# Designing a minibinder for a Vibrio VRR-NUC protein

The target is a VRR-NUC domain-containing protein from Vibrio.

Target sequence: MSLSLQQEIGLIGLAKGGHSQAYKNNPSKRRPILRERAEQVALVDWANKTTWNGILIGDFLTHVPNEGKRGPQAQKDFVELGGSKGYPDLILDIPTKKYPGLRIEMKAPEPYYSYVTSSQENWHEKLRAMGYRVEICNSYEEGKILIMDYLND

Starting binder: SLMSELRRALRRKDFKTAHKLVKELYRNSDKLSLEDFKVVVEAFRLLNGIAVNGLAYEIYGPEFYELFDDEFYDLLERSWREYKRRLRQ

Structure prediction before any mutation:
Amino acid sequence: MSLSLQQEIGLIGLAKGGHSQAYKNNPSKRRPILRERAEQVALVDWANKTTWNGILIGDFLTHVPNEGKRGPQAQKDFVELGGSKGYPDLILDIPTKKYPGLRIEMKAPEPYYSYVTSSQENWHEKLRAMGYRVEICNSYEEGKILIMDYLND
Amino acid sequence: SLMSELRRALRRKDFKTAHKLVKELYRNSDKLSLEDFKVVVEAFRLLNGIAVNGLAYEIYGPEFYELFDDEFYDLLERSWREYKRRLRQ
């Protein structure tokens, strides 16, 4: 069991509180964000080169720009236009017999530790309740396996 | 032991002390068992996880984030690679 130290100090409780403006300007996130970005870029690149049942996977995979540094006006526009904090990073809009679609939350790869926020957890629960498949993905390799498992299920 | 001190610092949420201790343990890691080396790696990962949490900024202030420089990230990544290398042996 590789989570014992984290369980000992109750780190999960700390993770659920992190939604302030100071959070988005946190320089300690720079390296993990760059590594997460690299994994997502690799997965999207793979999708843009991979065909399943005559369909190019990348034609139905899109990124949702949920959170990021925005000026005050851009943040107001995001909210007024119905933007929603915590929505998953990627949408795959190829339905299967079992699911109408797949939603993927990308997280920084090992060795980095990152948390699912409470807004993300809320979206994951709502999407699953509506019948979507929702998964957390920590690497390009996991993402490939996940997408093919989803499509061939 | 230094390992005991690290565990105690983490339990008390004395992450400034934990940061110092985990780097010291890593620098002297030749004698650590695989199991103890795993604790060092997990401590590096845990400290980064706390640092990216916005609540940690509110609790510990901006001084806390000075601990997470390029050296820290390099040690985190190196310890992970070394752990994987030891696992293959």

All structures and binding outcomes here are computed predictions, not measurements.

## Helix 3 and the loop that follows

Q: True or false: changing the binder's Glu42 to Gln, Leu55 to Ile and Glu58 to Asp strengthens predicted binding.

A: True, predicted binding improves. Loop residue 55 moves from the target's Leu14 and Gly17 to Ile12 and Gly13. The shorter Asp58 gives up a hydrogen bond to target Ser20, and Gln42 loses its faint contacts. As the binder shifts, its Arg45 gains a salt bridge to target Glu110 and its Ile50 settles against Ile12. The gain may come from this reseating. This mutant becomes the parent, the best design so far and the basis for further replacements.

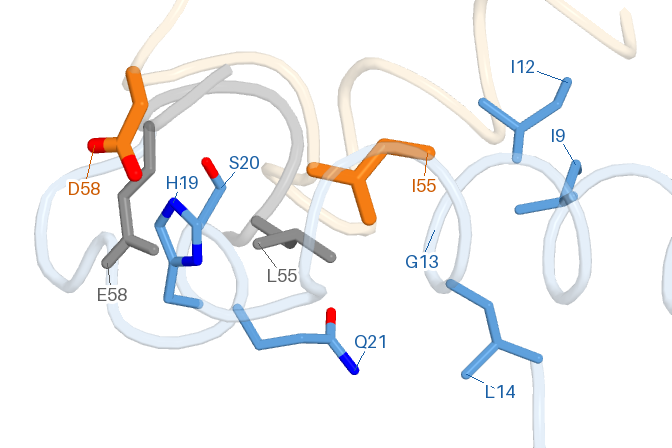
Leu55 to Ile and Glu58 to Asp near target Ile12, Gly13, Leu14 and Ser20, with old side chains gray, new ones orange and target residues blue. Throughout, dashed lines are the polar contacts of just the one model drawn; the description keeps to bonds found in a majority of the models.

Q: What do Gly49 to Pro, Ile50 to Asn and Leu76 to Tyr do to the strength of the complex?

A: They are predicted to weaken it greatly, and no reliable binding arrangement emerges. Gly49 only grazes the target, but proline could distort helix 3. Asn50 puts a polar group where isoleucine lay against target Ile12, and Tyr76 adds bulk at target Pro111 and Tyr112. Any of these could be responsible. The parent stays.

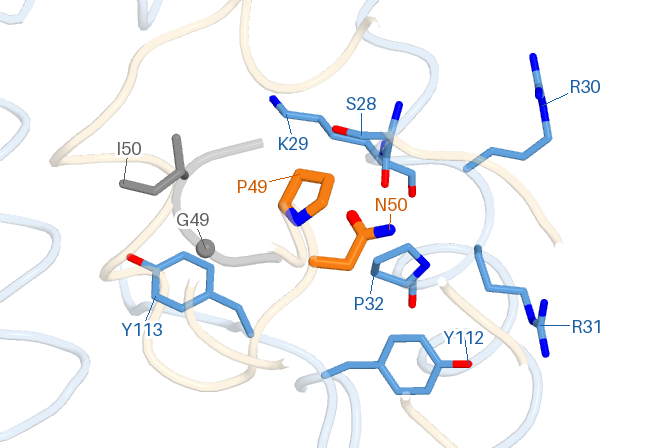
Ile50 to Asn and Gly49 to Pro, overlaid on the parent's pose, with target Lys29, Pro32 and Tyr113.

Q: If the parent acquires Leu46 to Phe, Phe68 to Tyr and Asp70 to Asn, which way does binding move?

A: Downward, most likely. Leu46 rests on target Leu5 and Ile9, whereas Phe46 keeps only Ile9. Residue 68 stays against target Ser28, and Asn70 retains a hydrogen bond to Arg31 without the salt bridge. The binder shifts, pulling its Ile50 off target Ile12. The aromatic ring may fit this aliphatic patch poorly, though it is not tested alone. The mutant is dropped.

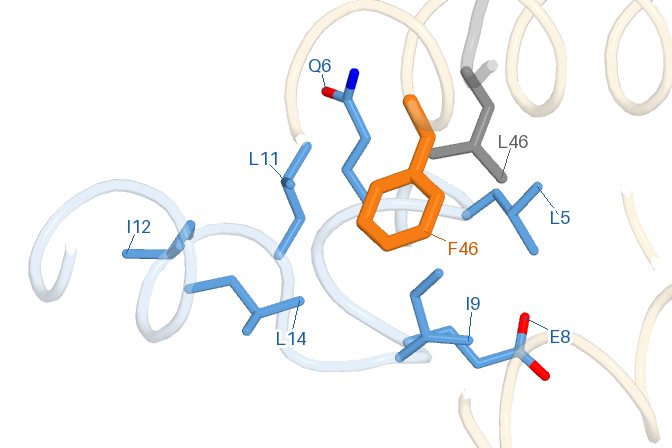
Leu46 to Phe beside target Leu5, Ile9 and Ile12.

## Helix 5 and the target's Pro111 and Tyr112

Q: Could Asp58 to Glu, Tyr73 to Phe and Leu76 to Asn weaken the interaction?

A: Yes, the prediction is much weaker binding, with no dependable placement. Glu58 merely restores the starting residue. Phe73 keeps a ring but lacks the hydroxyl for hydrogen bonding to the backbone of target Ser28. Asn76 is a plausible culprit, since a small amide is a poor substitute for leucine against the rings of target Pro111 and Tyr112. The parent is retained.

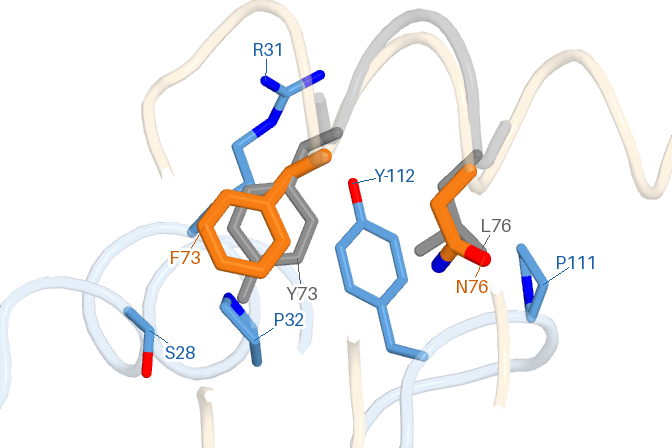
Tyr73 to Phe and Leu76 to Asn, overlaid on the parent's pose, with target Ser28, Arg31, Pro111 and Tyr112.

Q: Is the mutant with Ile55 to Leu, Ala56 to Gly and Tyr73 to His a poorer binder than the parent?

A: No, it is predicted to be a better one. His73 loses tyrosine's hydrogen bond to target Ser28 and its contact with Pro32, yet fits against Ser28, Arg31 and Tyr112. Leu55 keeps target Ile12 and trades Gly13 for Lys16, while residue 56 makes no lasting contact in either form. The binder shifts, its Val52 backbone bonding to target Ser28 and its Arg45 exchanging the Glu110 salt bridge for a bond to the Pro111 backbone. A smaller ring at 73 or a more flexible loop may permit this. This is the new parent.

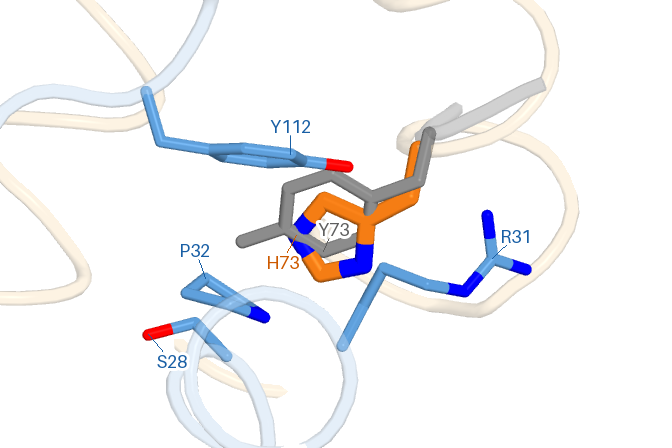
Tyr73 to His among target Ser28, Arg31, Pro32 and Tyr112.

Q: True or false: Arg45 to Gln with Leu76 to Val strengthens predicted binding.

A: False; predicted binding gets far weaker, and no convincing complex forms. In the parent, Arg45 bonds to the backbone of target Pro111 and lies against Pro111 and Tyr113, while Leu76 covers Pro111 and Tyr112. Both replacements are shorter and may fail to reach this shared patch. Neither is kept.

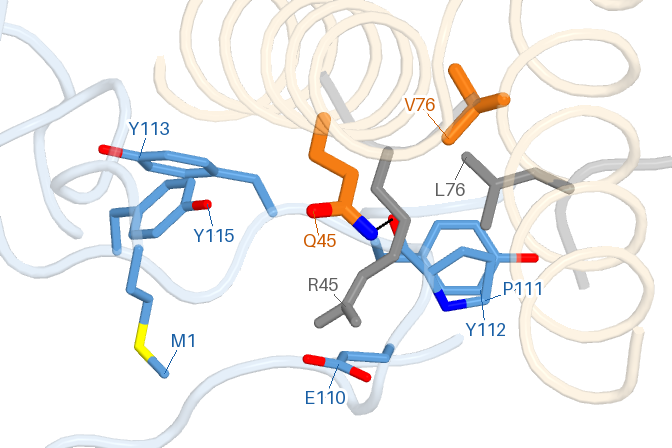
Arg45 to Gln and Leu76 to Val near target Pro111, Tyr112 and Tyr113.

Q: What do Leu55 to Lys and His73 to Asn do to the strength of the complex?

A: They weaken it sharply in the prediction, leaving the binder's position uncertain. Lys55 brings a positive charge to a spot beside target Ile12 and the like-charged Lys16. Asn73 offers less surface than histidine to target Ser28, Arg31 and Tyr112. Either could explain the loss, and the parent stands.

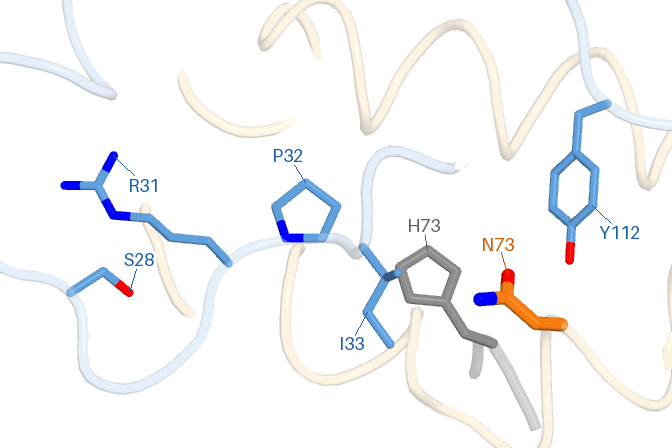
His73 to Asn beside target Ser28, Arg31 and Tyr112.

## The middle of the binder

Q: Suppose the parent acquires Asn48 to Tyr and Leu55 to Glu. Which way does binding move?

A: Steeply downward, most likely. The binder docks differently. Asn48 rests against target Tyr112, while the larger Tyr48 also reaches Arg35 and Tyr113 and bonds to the backbone of Ile33 and Arg35. Glu55 leaves target Ile12 and Lys16 for a hydrogen bond to Tyr115. These new contacts apparently fail to compensate for the lost arrangement, and the mutant is set aside.

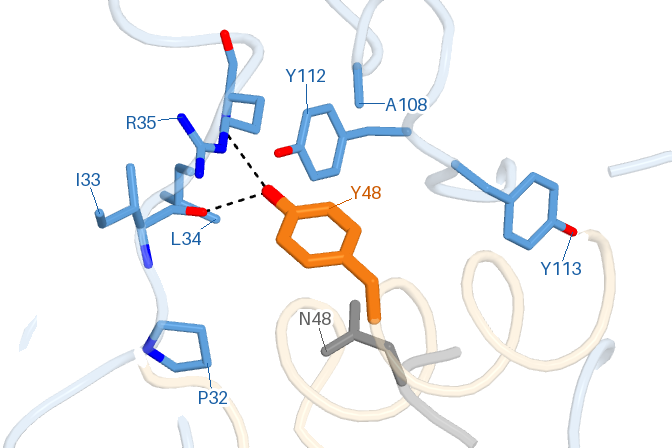
Asn48 to Tyr with target Ile33, Arg35, Tyr112 and Tyr113.

Q: Could Leu55 to Met, Tyr65 to Phe and His73 to Gln weaken the interaction?

A: Unlikely; it is expected to stay similar. Met55 has no persistent target contact, and Phe65 keeps target Tyr23 and Asn26 but loses Pro27. Gln73 leaves target Tyr112, stays against Ser28 and Arg31, and bonds to the backbone of Pro27 and Ser28. Gains and losses may cancel, and position 73 seems not to require a ring. The parent is unchanged.

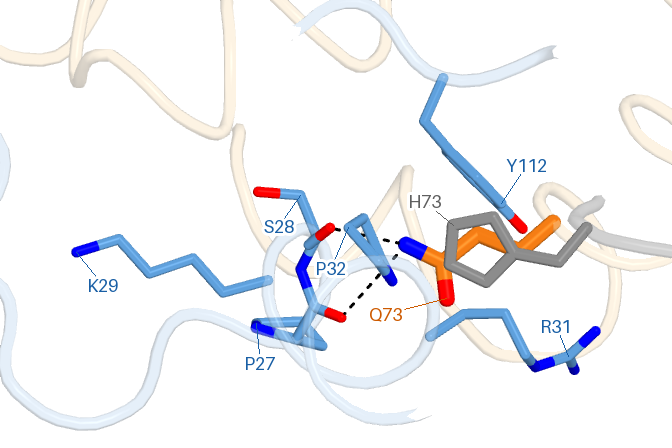
His73 to Gln near target Pro27, Ser28, Arg31 and Tyr112.

Q: Is the mutant with Leu46 to Pro and Tyr57 to Leu a poorer binder than the parent?

A: Yes, a far poorer one by prediction. Pro46 still touches target Ile9, but proline lacks the backbone NH that helps hold a helix together. Tyr57 lies against target His19 and Tyr23, whereas Leu57 only brushes Tyr23. The binder shifts, and either a strained helix 3 or the missing ring could be the cause. Both replacements are discarded.

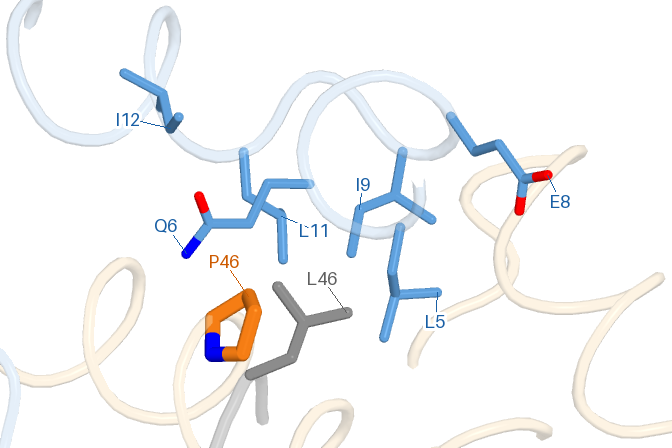
Leu46 to Pro near target Leu5, Ile9 and Ile12.

## The rim of the interface

Q: True or false: Phe15 to His with Asp70 to Ser strengthens predicted binding.

A: False; predicted binding is essentially unchanged. His15 loses phenylalanine's glancing contact with target Ile12. Ser70 forfeits salt bridges to target Arg30 and Arg31 but keeps the backbone hydrogen bond to Arg31. The charge at 70 therefore looks dispensable, perhaps because the binder's Asp74 and Glu77 also pair with Arg31. The parent remains.

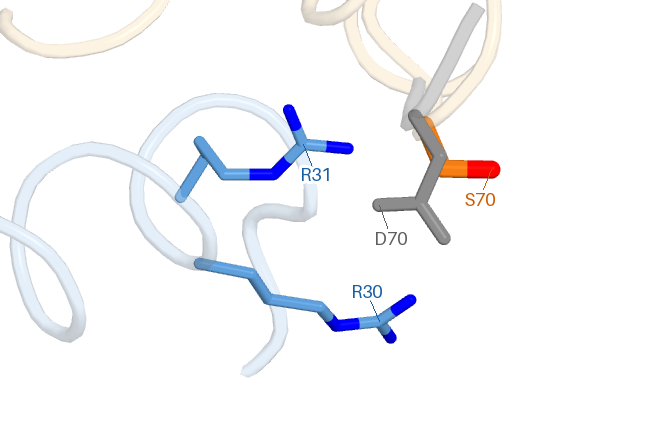
Asp70 to Ser beside target Arg30 and Arg31.

Q: What do Leu10 to Met and Asn48 to Ser do to the strength of the complex?

A: They are predicted to strengthen it. Residue 10, in helix 1, has no stable target contact before or after, and Ser48 touches target Tyr112 more lightly than asparagine does. These contacts alone do not explain the gain. The binder does shift, so that its Lys13 lies against target Ile12 and bonds to that residue's backbone, and its Gln42 bonds to Glu8. A smaller residue at 48 may allow this movement. The mutant becomes the parent.

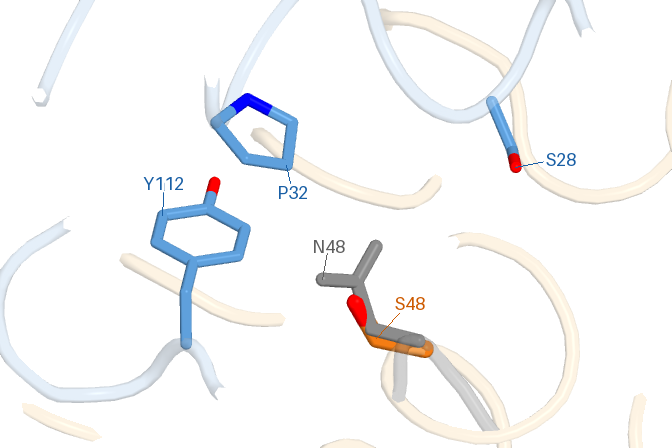
Asn48 to Ser with target Ser28, Pro32 and Tyr112.

## Facing the target's Arg31 and Arg35

Q: If the parent acquires Leu76 to Gln and Glu77 to Tyr, which way does binding move?

A: Far downward, most likely, with no credible docking found. Glu77 forms salt bridges with target Arg31 and Arg35 and a hydrogen bond with Tyr112, and neutral tyrosine cannot replace that charge pairing. Gln76 also makes the contact with target Pro111 and Tyr112 polar. Both could contribute, and neither is adopted.

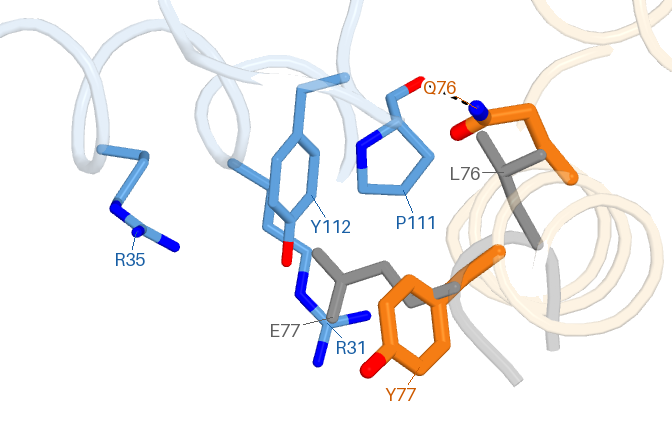
Glu77 to Tyr and Leu76 to Gln facing target Arg31, Arg35, Pro111 and Tyr112.

Q: Could Asn53 to Asp, Leu55 to His and Asp74 to Trp weaken the interaction?

A: Yes, severely in the prediction, which yields no trustworthy complex. Asn53 bonds to the backbone of target Tyr113 and Tyr115, and aspartate lacks its side-chain hydrogen bond donor. His55 is more polar than the leucine now lying against target Leu14, Lys16 and Tyr115. Trp74 removes a salt bridge to target Arg31. Their effects cannot be separated, and the parent is kept.

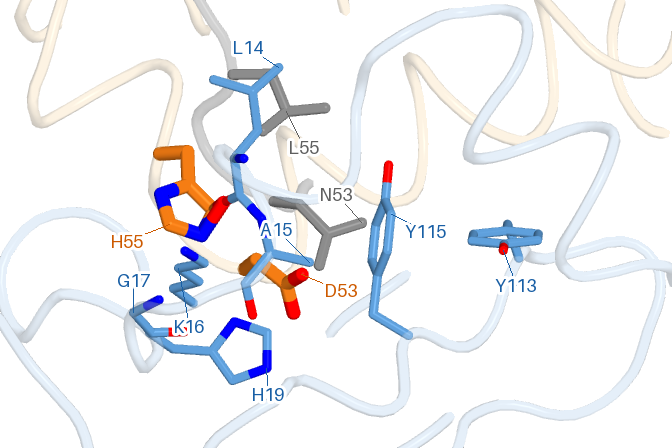
Asn53 to Asp and Leu55 to His near target Leu14, Lys16, Tyr113 and Tyr115.

Q: Is the mutant with Tyr57 to His, Phe68 to Met and Glu77 to Asp a poorer binder than the parent?

A: Yes, it is predicted to be much poorer. Asp77 keeps the salt bridges to target Arg31 and Arg35 and the bond to Tyr112, though it no longer lies against Arg31. Residue 57 moves from target Ala22 to Tyr23, and Met68 gains a backbone bond to Ser28. Elsewhere, the binder's Ala51 and Val52 lose their backbone bonds to Ser28, and its Lys13 loses its bond to Ile12. Those losses may matter, but the local changes hardly explain so large a drop. The mutant is not kept.

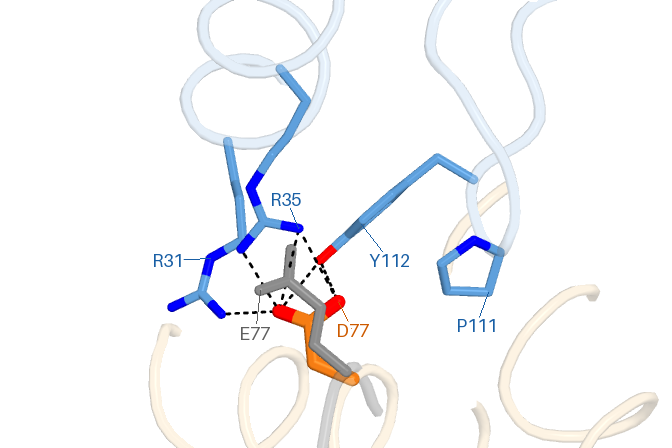
Glu77 to Asp with target Arg31, Arg35 and Tyr112.

## The whole interface

The best design is the mutant that introduced Met10 and Ser48, and it also carries Gln42, Gly56, Asp58 and His73. It is predicted to bind far better than the starting binder, with a confidently modelled interface.

Final binder: SLMSELRRAMRRKDFKTAHKLVKELYRNSDKLSLEDFKVVVQAFRLLSGIAVNGLGYDIYGPEFYELFDDEFHDLLERSWREYKRRLRQ

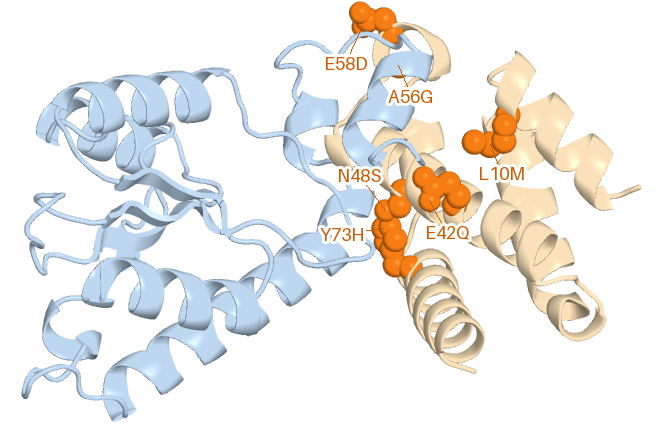
The final complex, with the target pale blue, the binder pale orange and side chains that differ from the start as orange spheres.

Because every mutant combines replacements, the preferences at individual positions are inferences.

At the target's Pro111 and Tyr112, the predictions favor the binder's Leu76, flanked by a long Arg45 and by Trp80 against Pro111. Every mutant that replaces Leu76, whether with a larger, smaller or polar residue, fares far worse. Nearby, they favor a small residue at 48 and histidine at 73, with glutamine apparently tolerated at 73.

For the target's Arg31 and Arg35, they favor acidic side chains: Glu77 for both and Asp74 for Arg31. The charge at 70 seems optional.

Along the target's Ile9, Ile12 and Leu14, they favor aliphatic side chains at binder positions 46, 50 and 55, with Tyr57 against target Ala22. The backbone of binder Ala51 and Val52 should stay bonded to target Asn26 and Ser28, and the amide of binder Asn53 to the backbone of target Tyr113 and Tyr115.

The predictions disfavor proline in helix 3, bulky rings at 46 or 48, charged or polar residues at 55, and any replacement of Leu76.